# Side-chain changes in a minibinder for a MoaD/ThiS family protein

The starting design was an 88-residue minibinder modelled with its β-strands against a MoaD/ThiS family protein from the Burkholderia cepacia complex. All structures and outcomes here were predicted by computation, and none was measured.

Target sequence: MLIKMPTVIFPRQLRQFTAGNAKHETKTTAFRTILDEIFALYPGLVGPVALPNGEIQPFIGIFVSGRRVSSEDMSTLSIASDAEVAIISAVAGG

Starting design: MKKLRQFYVEKIKDGKADILVVYEEDGEEYLRKIPNVSLKYLKNIPVKPGMNIFFEVDDKNKISPSDDIPAEAAKELIKLLKEIVKSL

Modelled complex:
Amino acid sequence: MLIKMPTVIFPRQLRQFTAGNAKHETKTTAFRTILDEIFALYPGLVGPVALPNGEIQPFIGIFVSGRRVSSEDMSTLSIASDAEVAIISAVAGG
Amino acid sequence: MKKLRQFYVEKIKDGKADILVVYEEDGEEYLRKIPNVSLKYLKNIPVKPGMNIFFEVDDKNKISPSDDIPAEAAKELIKLLKEIVKSL
């Protein structure tokens, strides 16, 4: 029996910080824990994606199964076991 | 009504691109992955992996790029992306 866990998808612009890896299989469905997991595994993402305190940069969009997650939801959100978490710069700078 | 927000190029192979498109609908933003988009109609913009272009949509649904790109390139790209978003 295979238990599927969510997958984080790293776009090309971030792969310099993830040792070239395009994706990361998570160990949990708790969204905040998923973020902590990838920042611990790939410290280089802190700066480009997150502040030192772990909060997501305002110019970064995170999409769970294609829908953007608001900053207010990030600490409590539990996502589907087959979800994809995509990280992209999705806020227009002007 | 879907408002185009962002175009991102993941990969290009044989004149076709795997792209990400971000659009807004009903106050929510959505990201869709679209494989094998033909680039043959984009003659005035050198599309390459990692290209990342943002758009603004005004009250009358007029789409303009937030970046300073040539008008001909913008027109070609917006035409392509409007059809893609409409089909979503």

On the binder's first strand, Gln6 hydrogen-bonded to the backbone of target Ser89, Tyr8 lay against target Pro11 and Ile88, and Glu10 formed a salt bridge with target Arg15. Its third strand ran alongside the target's Gly66–Arg68 loop, while binder Val22 and Leu31 covered target Phe63. Farther along, binder Pro49 met target Arg12, and binder Phe54 rested on the target's tail, Ala90 to Ala92.

Each variant was compared with the parent sequence, meaning the best design up to that point. Changes always refer to binder residues.

## 1. E10D+E29K

Engineered into the parent sequence, E10D+E29K loosened predicted binding. Binder Glu10 and Glu29 had formed salt bridges with target Arg15 and Arg68, respectively. Lysine at 29 would face a like charge, a plausible cost, but the variant had no reliable pose and neither change could be singled out.

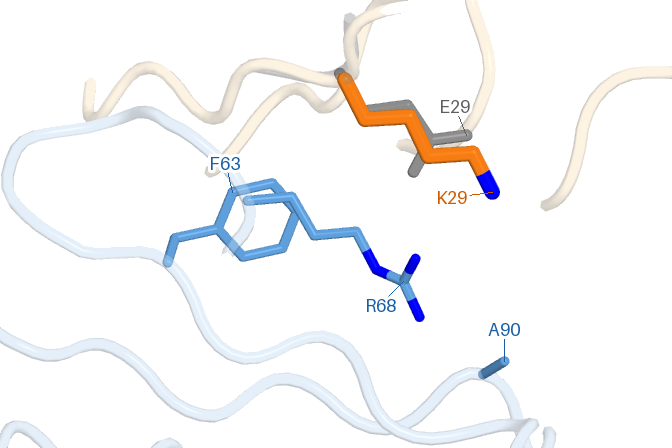
E29K near target Phe63, Arg68 and Ala90, with the old side chain gray, the new one orange and target residues blue. Throughout, dashed lines are the polar contacts of just the one model drawn; the discussion ignores those that don't recur across predictions.

## 2. Q6G+Y30V

Model output for Q6G+Y30V showed greatly impaired binding, with no dependable placement. Glycine removed the side chain that had bonded to target Ser89, and valine replaced a third-strand ring that had lain against target Arg67. Either loss may have mattered, and glycine also tends to destabilize strands.

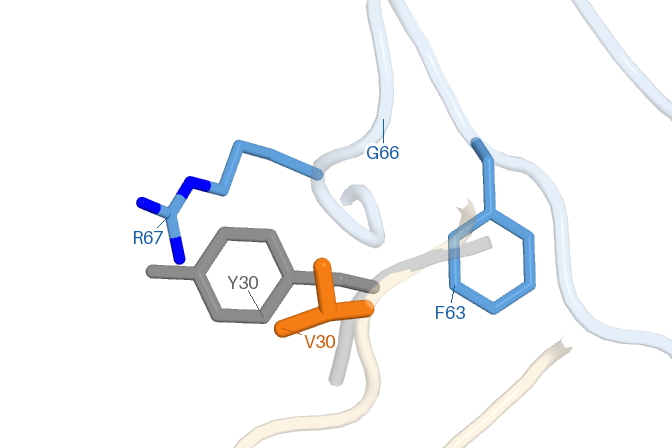
Y30V beside target Phe63, Gly66 and Arg67.

## 3. L31F+K33Q

L31F+K33Q weakened predicted binding and left the pose uncertain. On the third strand, binder Leu31 had fitted against target Phe63 and Ile88, and Lys33 had paired with target Glu84. Phenylalanine may have crowded the site, while neutral glutamine could not keep the salt bridge.

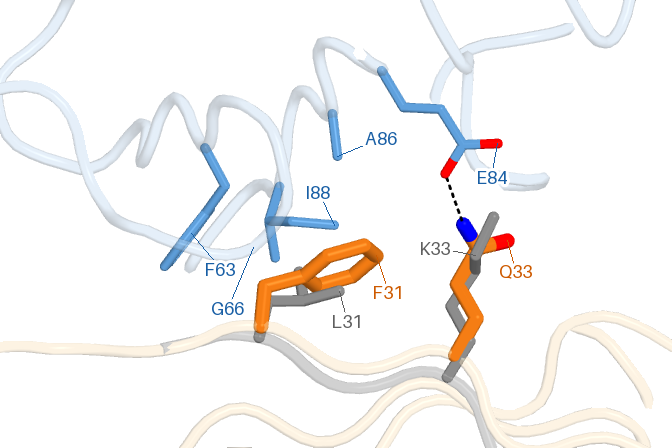
L31F+K33Q with target Phe63, Gly66, Glu84, Ala86 and Ile88.

## 4. E10D+V22T

For E10D+V22T, the computed binding verdict was favorable. The shorter Asp10 kept the salt bridge to target Arg15 and added a hydrogen bond to the backbone of target Arg12. On the second strand, Thr22 touched target Phe63 as the similarly shaped valine had. The new bond may have helped, though neither change was isolated. Both were carried forward.

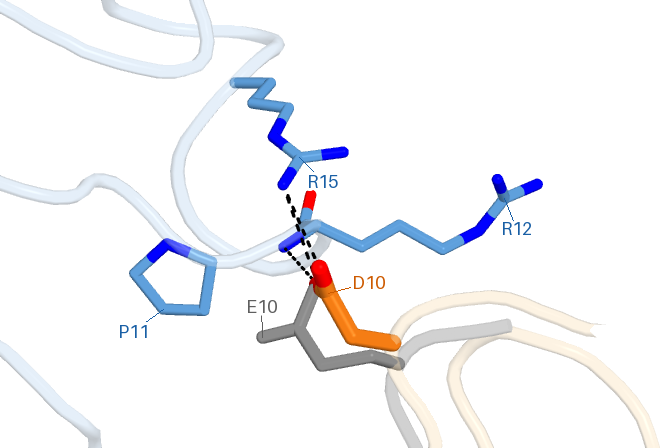
E10D beside target Pro11, Arg12 and Arg15.

## 5. L31M+G50Y

Relative to the new parent sequence, L31M+G50Y was predicted to be highly detrimental to binding. Binder Leu31 had contacted target Phe63 and Ala86, while Gly50, on the fourth strand, had only grazed target Arg12. Flexible methionine or bulky tyrosine may have fitted poorly, but no trustworthy pose emerged to show which.

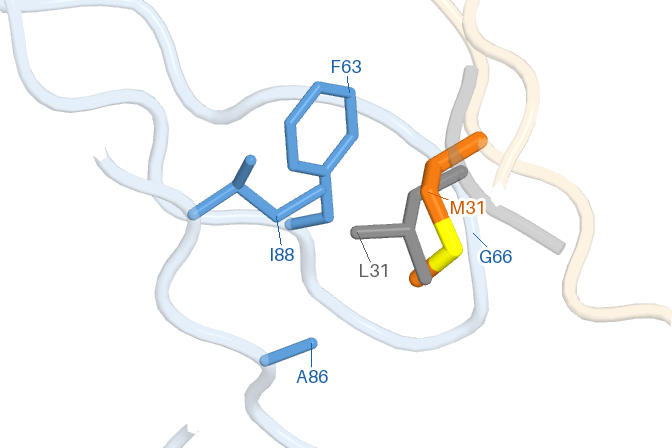
L31M among target Phe63, Gly66, Ala86 and Ile88.

## 6. G50D

Introduced alone, G50D tightened predicted binding. Where glycine had offered almost nothing, Asp50 lay against target Arg12, formed a salt bridge with it and hydrogen-bonded to the backbone of target Gln13. Binder Tyr8 also gained contact with Gln13, while Phe54 lost target Ala92. A carboxylate apparently suited both the charge and the backbone of this target helix, and the change joined the parent sequence.

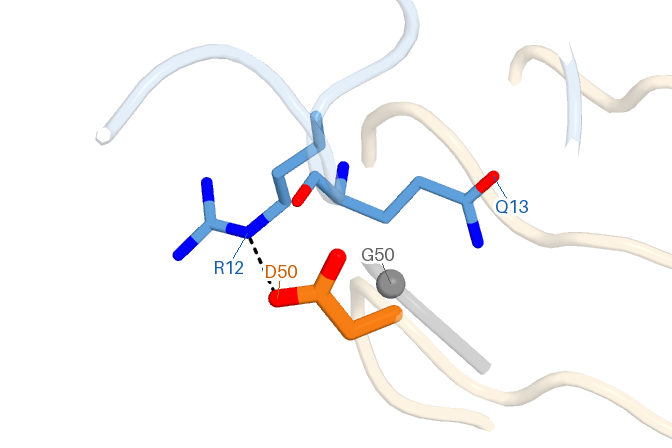
G50D next to target Arg12 and Gln13.

## 7. D10Q+Y30Q

Modelling D10Q+Y30Q gave severely impaired binding and no settled pose. Glutamine at 10 lacked the charge that had paired with target Arg15, and glutamine at 30 lacked the ring that had covered target Arg67. Either loss could have contributed.

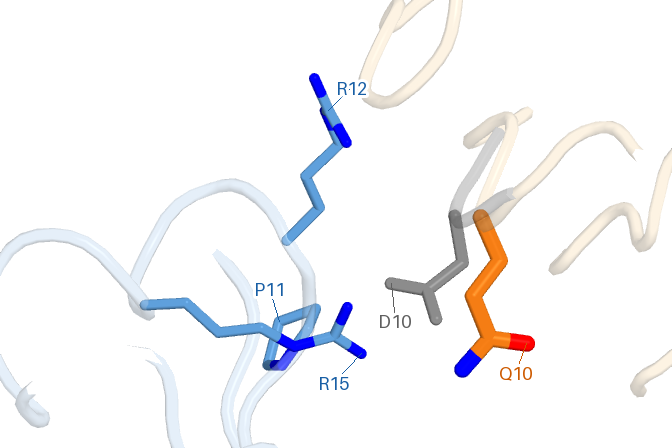
D10Q, laid onto the earlier design's pose, with target Pro11, Arg12 and Arg15.

## 8. L20M+F54L

L20M+F54L strengthened predicted binding. On the second strand, Met20 kept leucine's contact with target Ile88 and also reached target Pro11. Leu54 touched target Ala90 as phenylalanine had, and binder Leu31 regained target Ile88. Fuller coverage of this nonpolar patch was a plausible explanation, although the changes were not separated. Both entered the parent sequence.

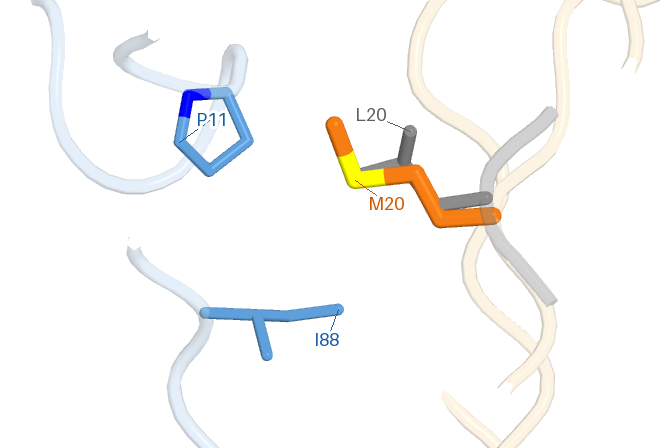
L20M with target Pro11 and Ile88.

## 9. I19A+L54E

The predicted binding verdict on I19A+L54E was unfavorable. Binder position 19, on the second strand, had no lasting target contact before or after. Glu54 kept target Ala90 and added contact and a hydrogen bond with target Val91. However, binder Met20 lost target Pro11, Asp50 lost its salt bridge, and Asn52 lost its bond to target Ser89. These losses may have outweighed the local gain.

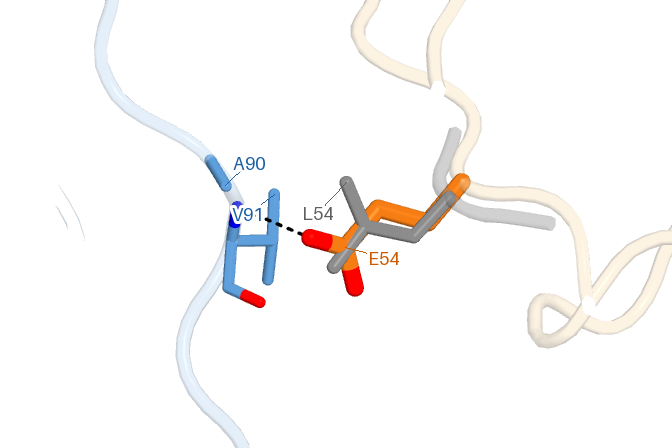
L54E beside target Ala90 and Val91.

## 10. K33L+D50G

K33L+D50G was likely detrimental to binding, according to the model. Leu33 merely brushed target Glu84, and Gly50 gave up the salt bridge to target Arg12 and the bond to target Gln13. Reversing the helpful G50D probably hurt, so the cost of K33L itself remained unclear.

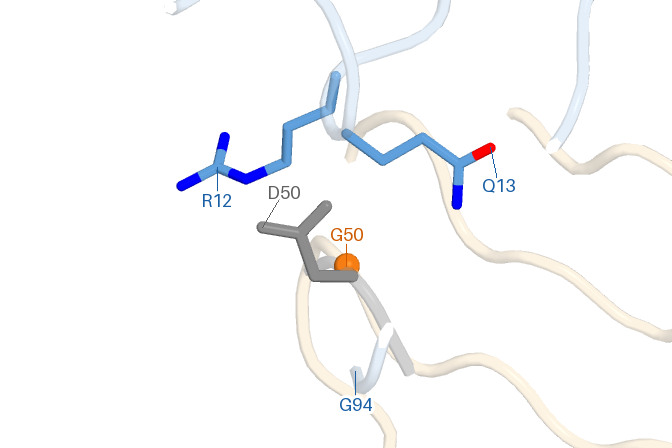
D50G near target Arg12, Gln13 and Gly94.

## 11. D10E+L54F

Built into the parent sequence, D10E+L54F sharply loosened predicted binding. Yet Glu10 kept both of aspartate's polar interactions and touched target Pro11, Phe54 spread across target Ala90 to Ala92, and binder Glu28 gained contact with target Arg67. The contacts did not explain the decline.

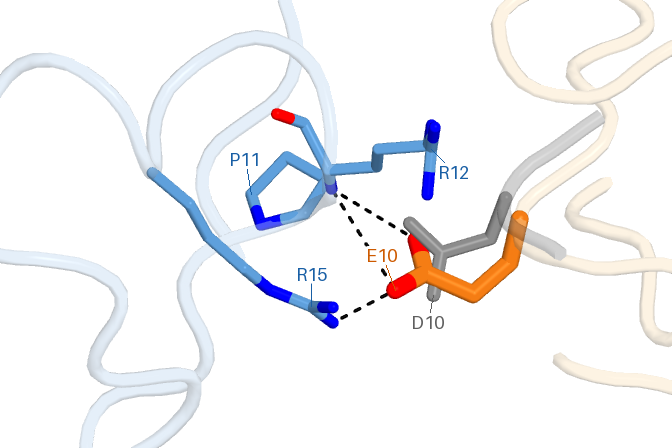
D10E with target Pro11, Arg12 and Arg15.

## 12. D10M

The model reported greatly impaired binding for D10M. Methionine lost both the salt bridge to target Arg15 and the bond to the target Arg12 backbone. Binder Met20 and Leu31 also lost nonpolar contacts, while Lys48 and Asn52 gained bonds to the target's tail. This single change suggested that Asp10 helped seat the wider interface.

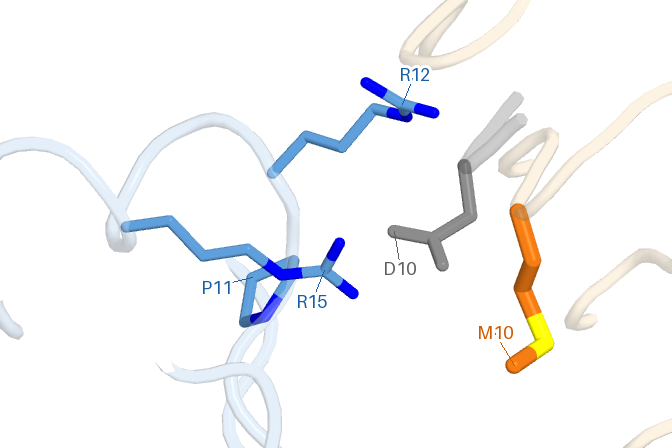
D10M near target Pro11, Arg12 and Arg15.

## 13. V47L+D50G

V47L+D50G greatly weakened predicted binding. Binder loop position 47 had no persistent target contact with either side chain. Gly50 bonded to target Gln13 through its own backbone but lost the Arg12 salt bridge. Binder Tyr8 shifted from target Gln13 toward Arg12, and Gln6 lost target Ile88. Removing the carboxylate probably contributed, though an indirect effect of Leu47 remained possible.

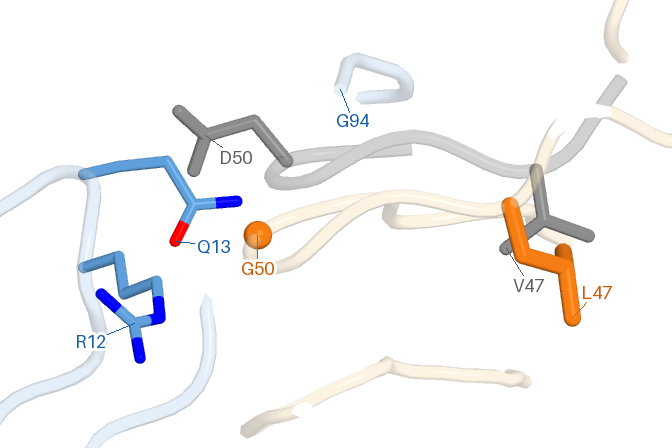
V47L+D50G with target Arg12, Gln13 and Gly94.

## 14. Q6E+M20E

For Q6E+M20E, the computed verdict on binding was strongly unfavorable, and no convincing pose emerged. Binder Gln6 and Met20 had both touched target Ile88, with Met20 also covering target Pro11. Burying charges on this nonpolar surface would probably be costly, and glutamate could not donate glutamine's hydrogen bond to the target Ser89 backbone.

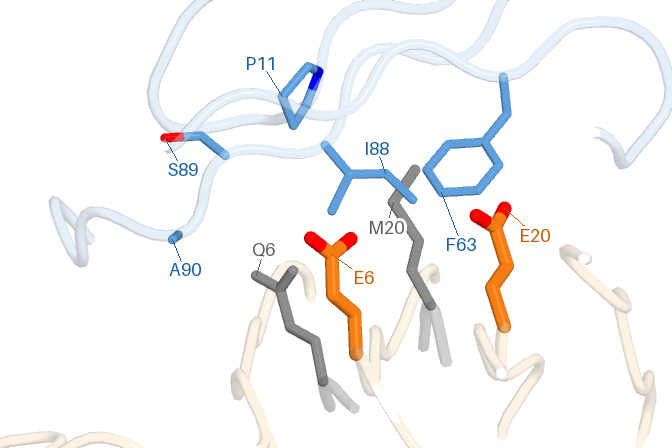
Q6E+M20E around target Pro11, Phe63, Ile88, Ser89 and Ala90.

## 15. Y8E+D50I

Y8E+D50I was expected to be highly detrimental to binding and could not be placed reliably. Glutamate removed the ring that had spanned target Pro11, Gln13 and Ile88, while isoleucine removed the charge facing target Arg12. Each probably mismatched its surroundings, but their shares were unknown.

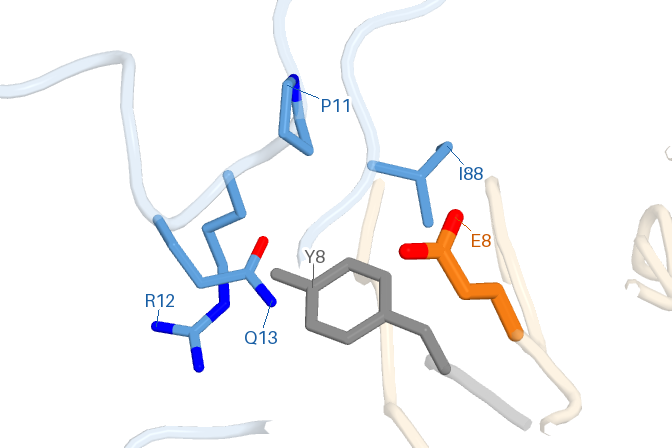
Y8E among target Pro11, Arg12, Gln13 and Ile88.

## 16. Y8H+D10E

Placed in the parent sequence, Y8H+D10E loosened predicted binding substantially. Glu10 still engaged target Arg12 and Arg15, but the smaller His8 only skimmed target Gln13. Binder Gln6, Met20 and Leu31 each lost a nonpolar contact. Tyrosine may have organized this patch, although D10E had also appeared in another large decline.

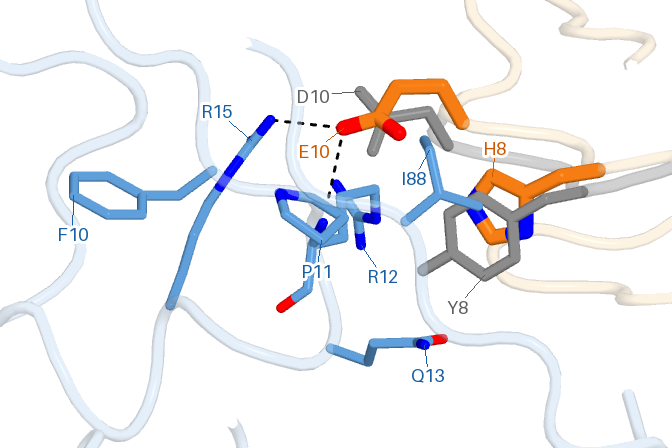
Y8H+D10E with target Phe10, Pro11, Arg12, Gln13, Arg15 and Ile88.

## 17. D67N

Model output for D67N showed essentially unaltered binding. In a binder loop, Asp67 had made no steady target contact, and asparagine only brushed target Ala92. Binder Asn52 gained a bond to target Val91 without evident benefit, and the change was not kept.

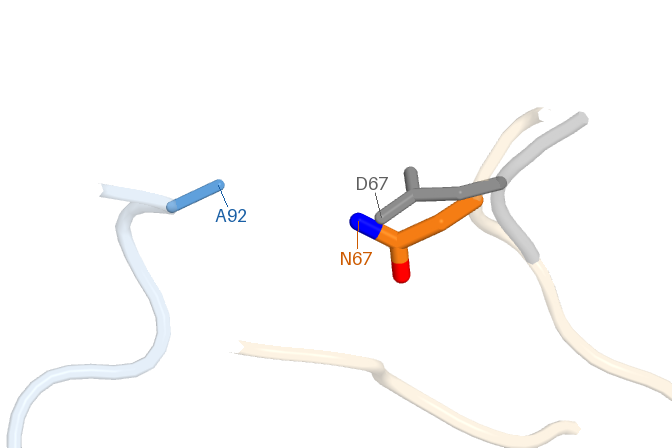
D67N near target Ala92.

## 18. E83K

E83K left predicted binding about the same. This position on the binder's helix lay away from the target, which probably explained why reversing its charge mattered little. The parent sequence stayed as it was.

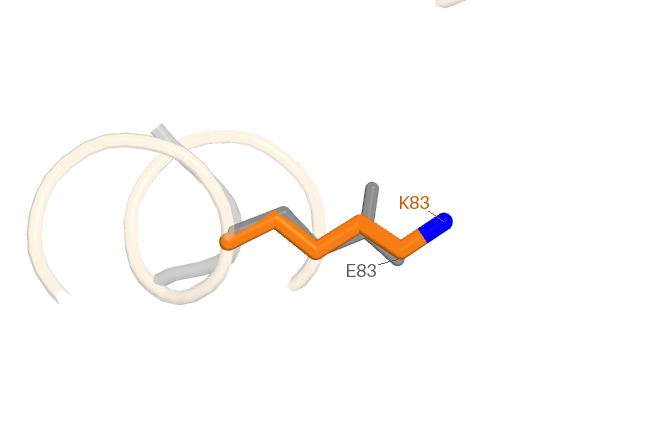
E83K, with no target residue close enough to draw.

## 19. E29D+D50G

The modelled binding verdict on E29D+D50G was unfavorable. Asp29 kept the backbone hydrogen bond to target Arg68 but lost the salt bridge and the contact with target Phe63, perhaps for lack of reach. Gly50 again gave up the Arg12 salt bridge, so the decline could not be assigned to E29D.

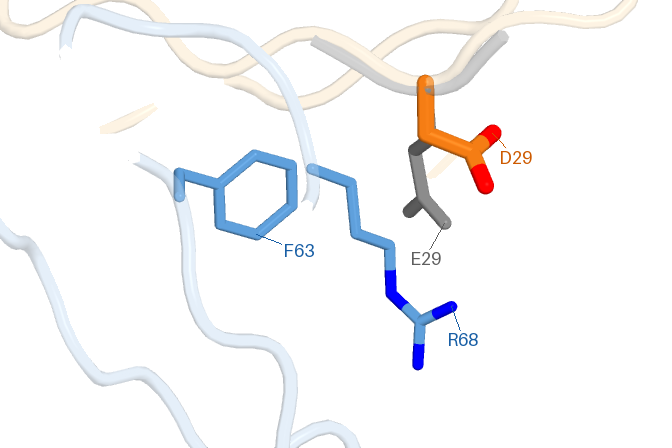
E29D beside target Phe63 and Arg68.

## What the predictions favored

The best design came from variant 8 and carried E10D+L20M+V22T+G50D+F54L. It had a confidently modelled interface and was predicted to bind far better than the start.

Final design: MKKLRQFYVDKIKDGKADIMVTYEEDGEEYLRKIPNVSLKYLKNIPVKPDMNILFEVDDKNKISPSDDIPAEAAKELIKLLKEIVKSL

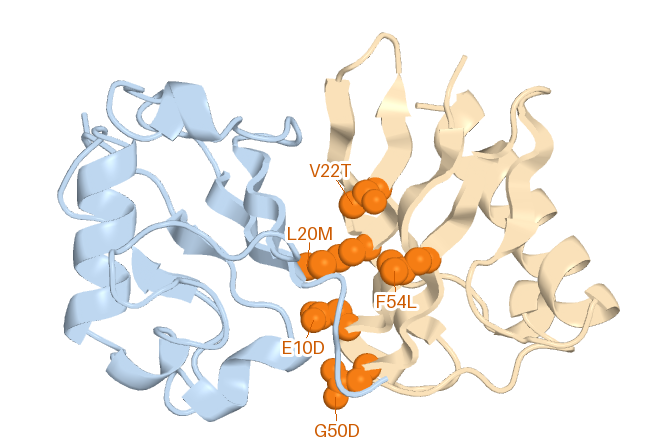
The final complex, with the target pale blue, the binder pale orange and side chains that differ from the start as orange spheres.

The predictions favored acidic binder residues facing the target's arginines. The clearest evidence, from single changes, supported Asp50 against target Arg12 and Asp10 against target Arg15, each also bonding to the target's backbone. Binder Glu28 and Glu29 paired with target Arg67 and Arg68, and binder Lys33 with target Glu84.

Between these charges, the model preferred uncharged side chains on target Pro11, Phe63, Ala86 and Ile88: aromatic Tyr8, flexible Met20, small Thr22 and branched Leu31. Binder Tyr30 covered target Arg67, Gln6 and Asn52 bonded to the backbone around target Ser89, and Leu54 sufficed at target Ala90. Evidence for these positions came from paired changes or contacts alone and was less certain.

The predictions argued against removing the carboxylate at binder position 10 or 50 and, more tentatively, against lengthening Asp10, shortening or reversing the charge of Glu29, replacing the tyrosines at 8 and 30, or putting charges on the nonpolar patch. Extra contacts with the target's tail did not compensate in variants that lost these central interactions.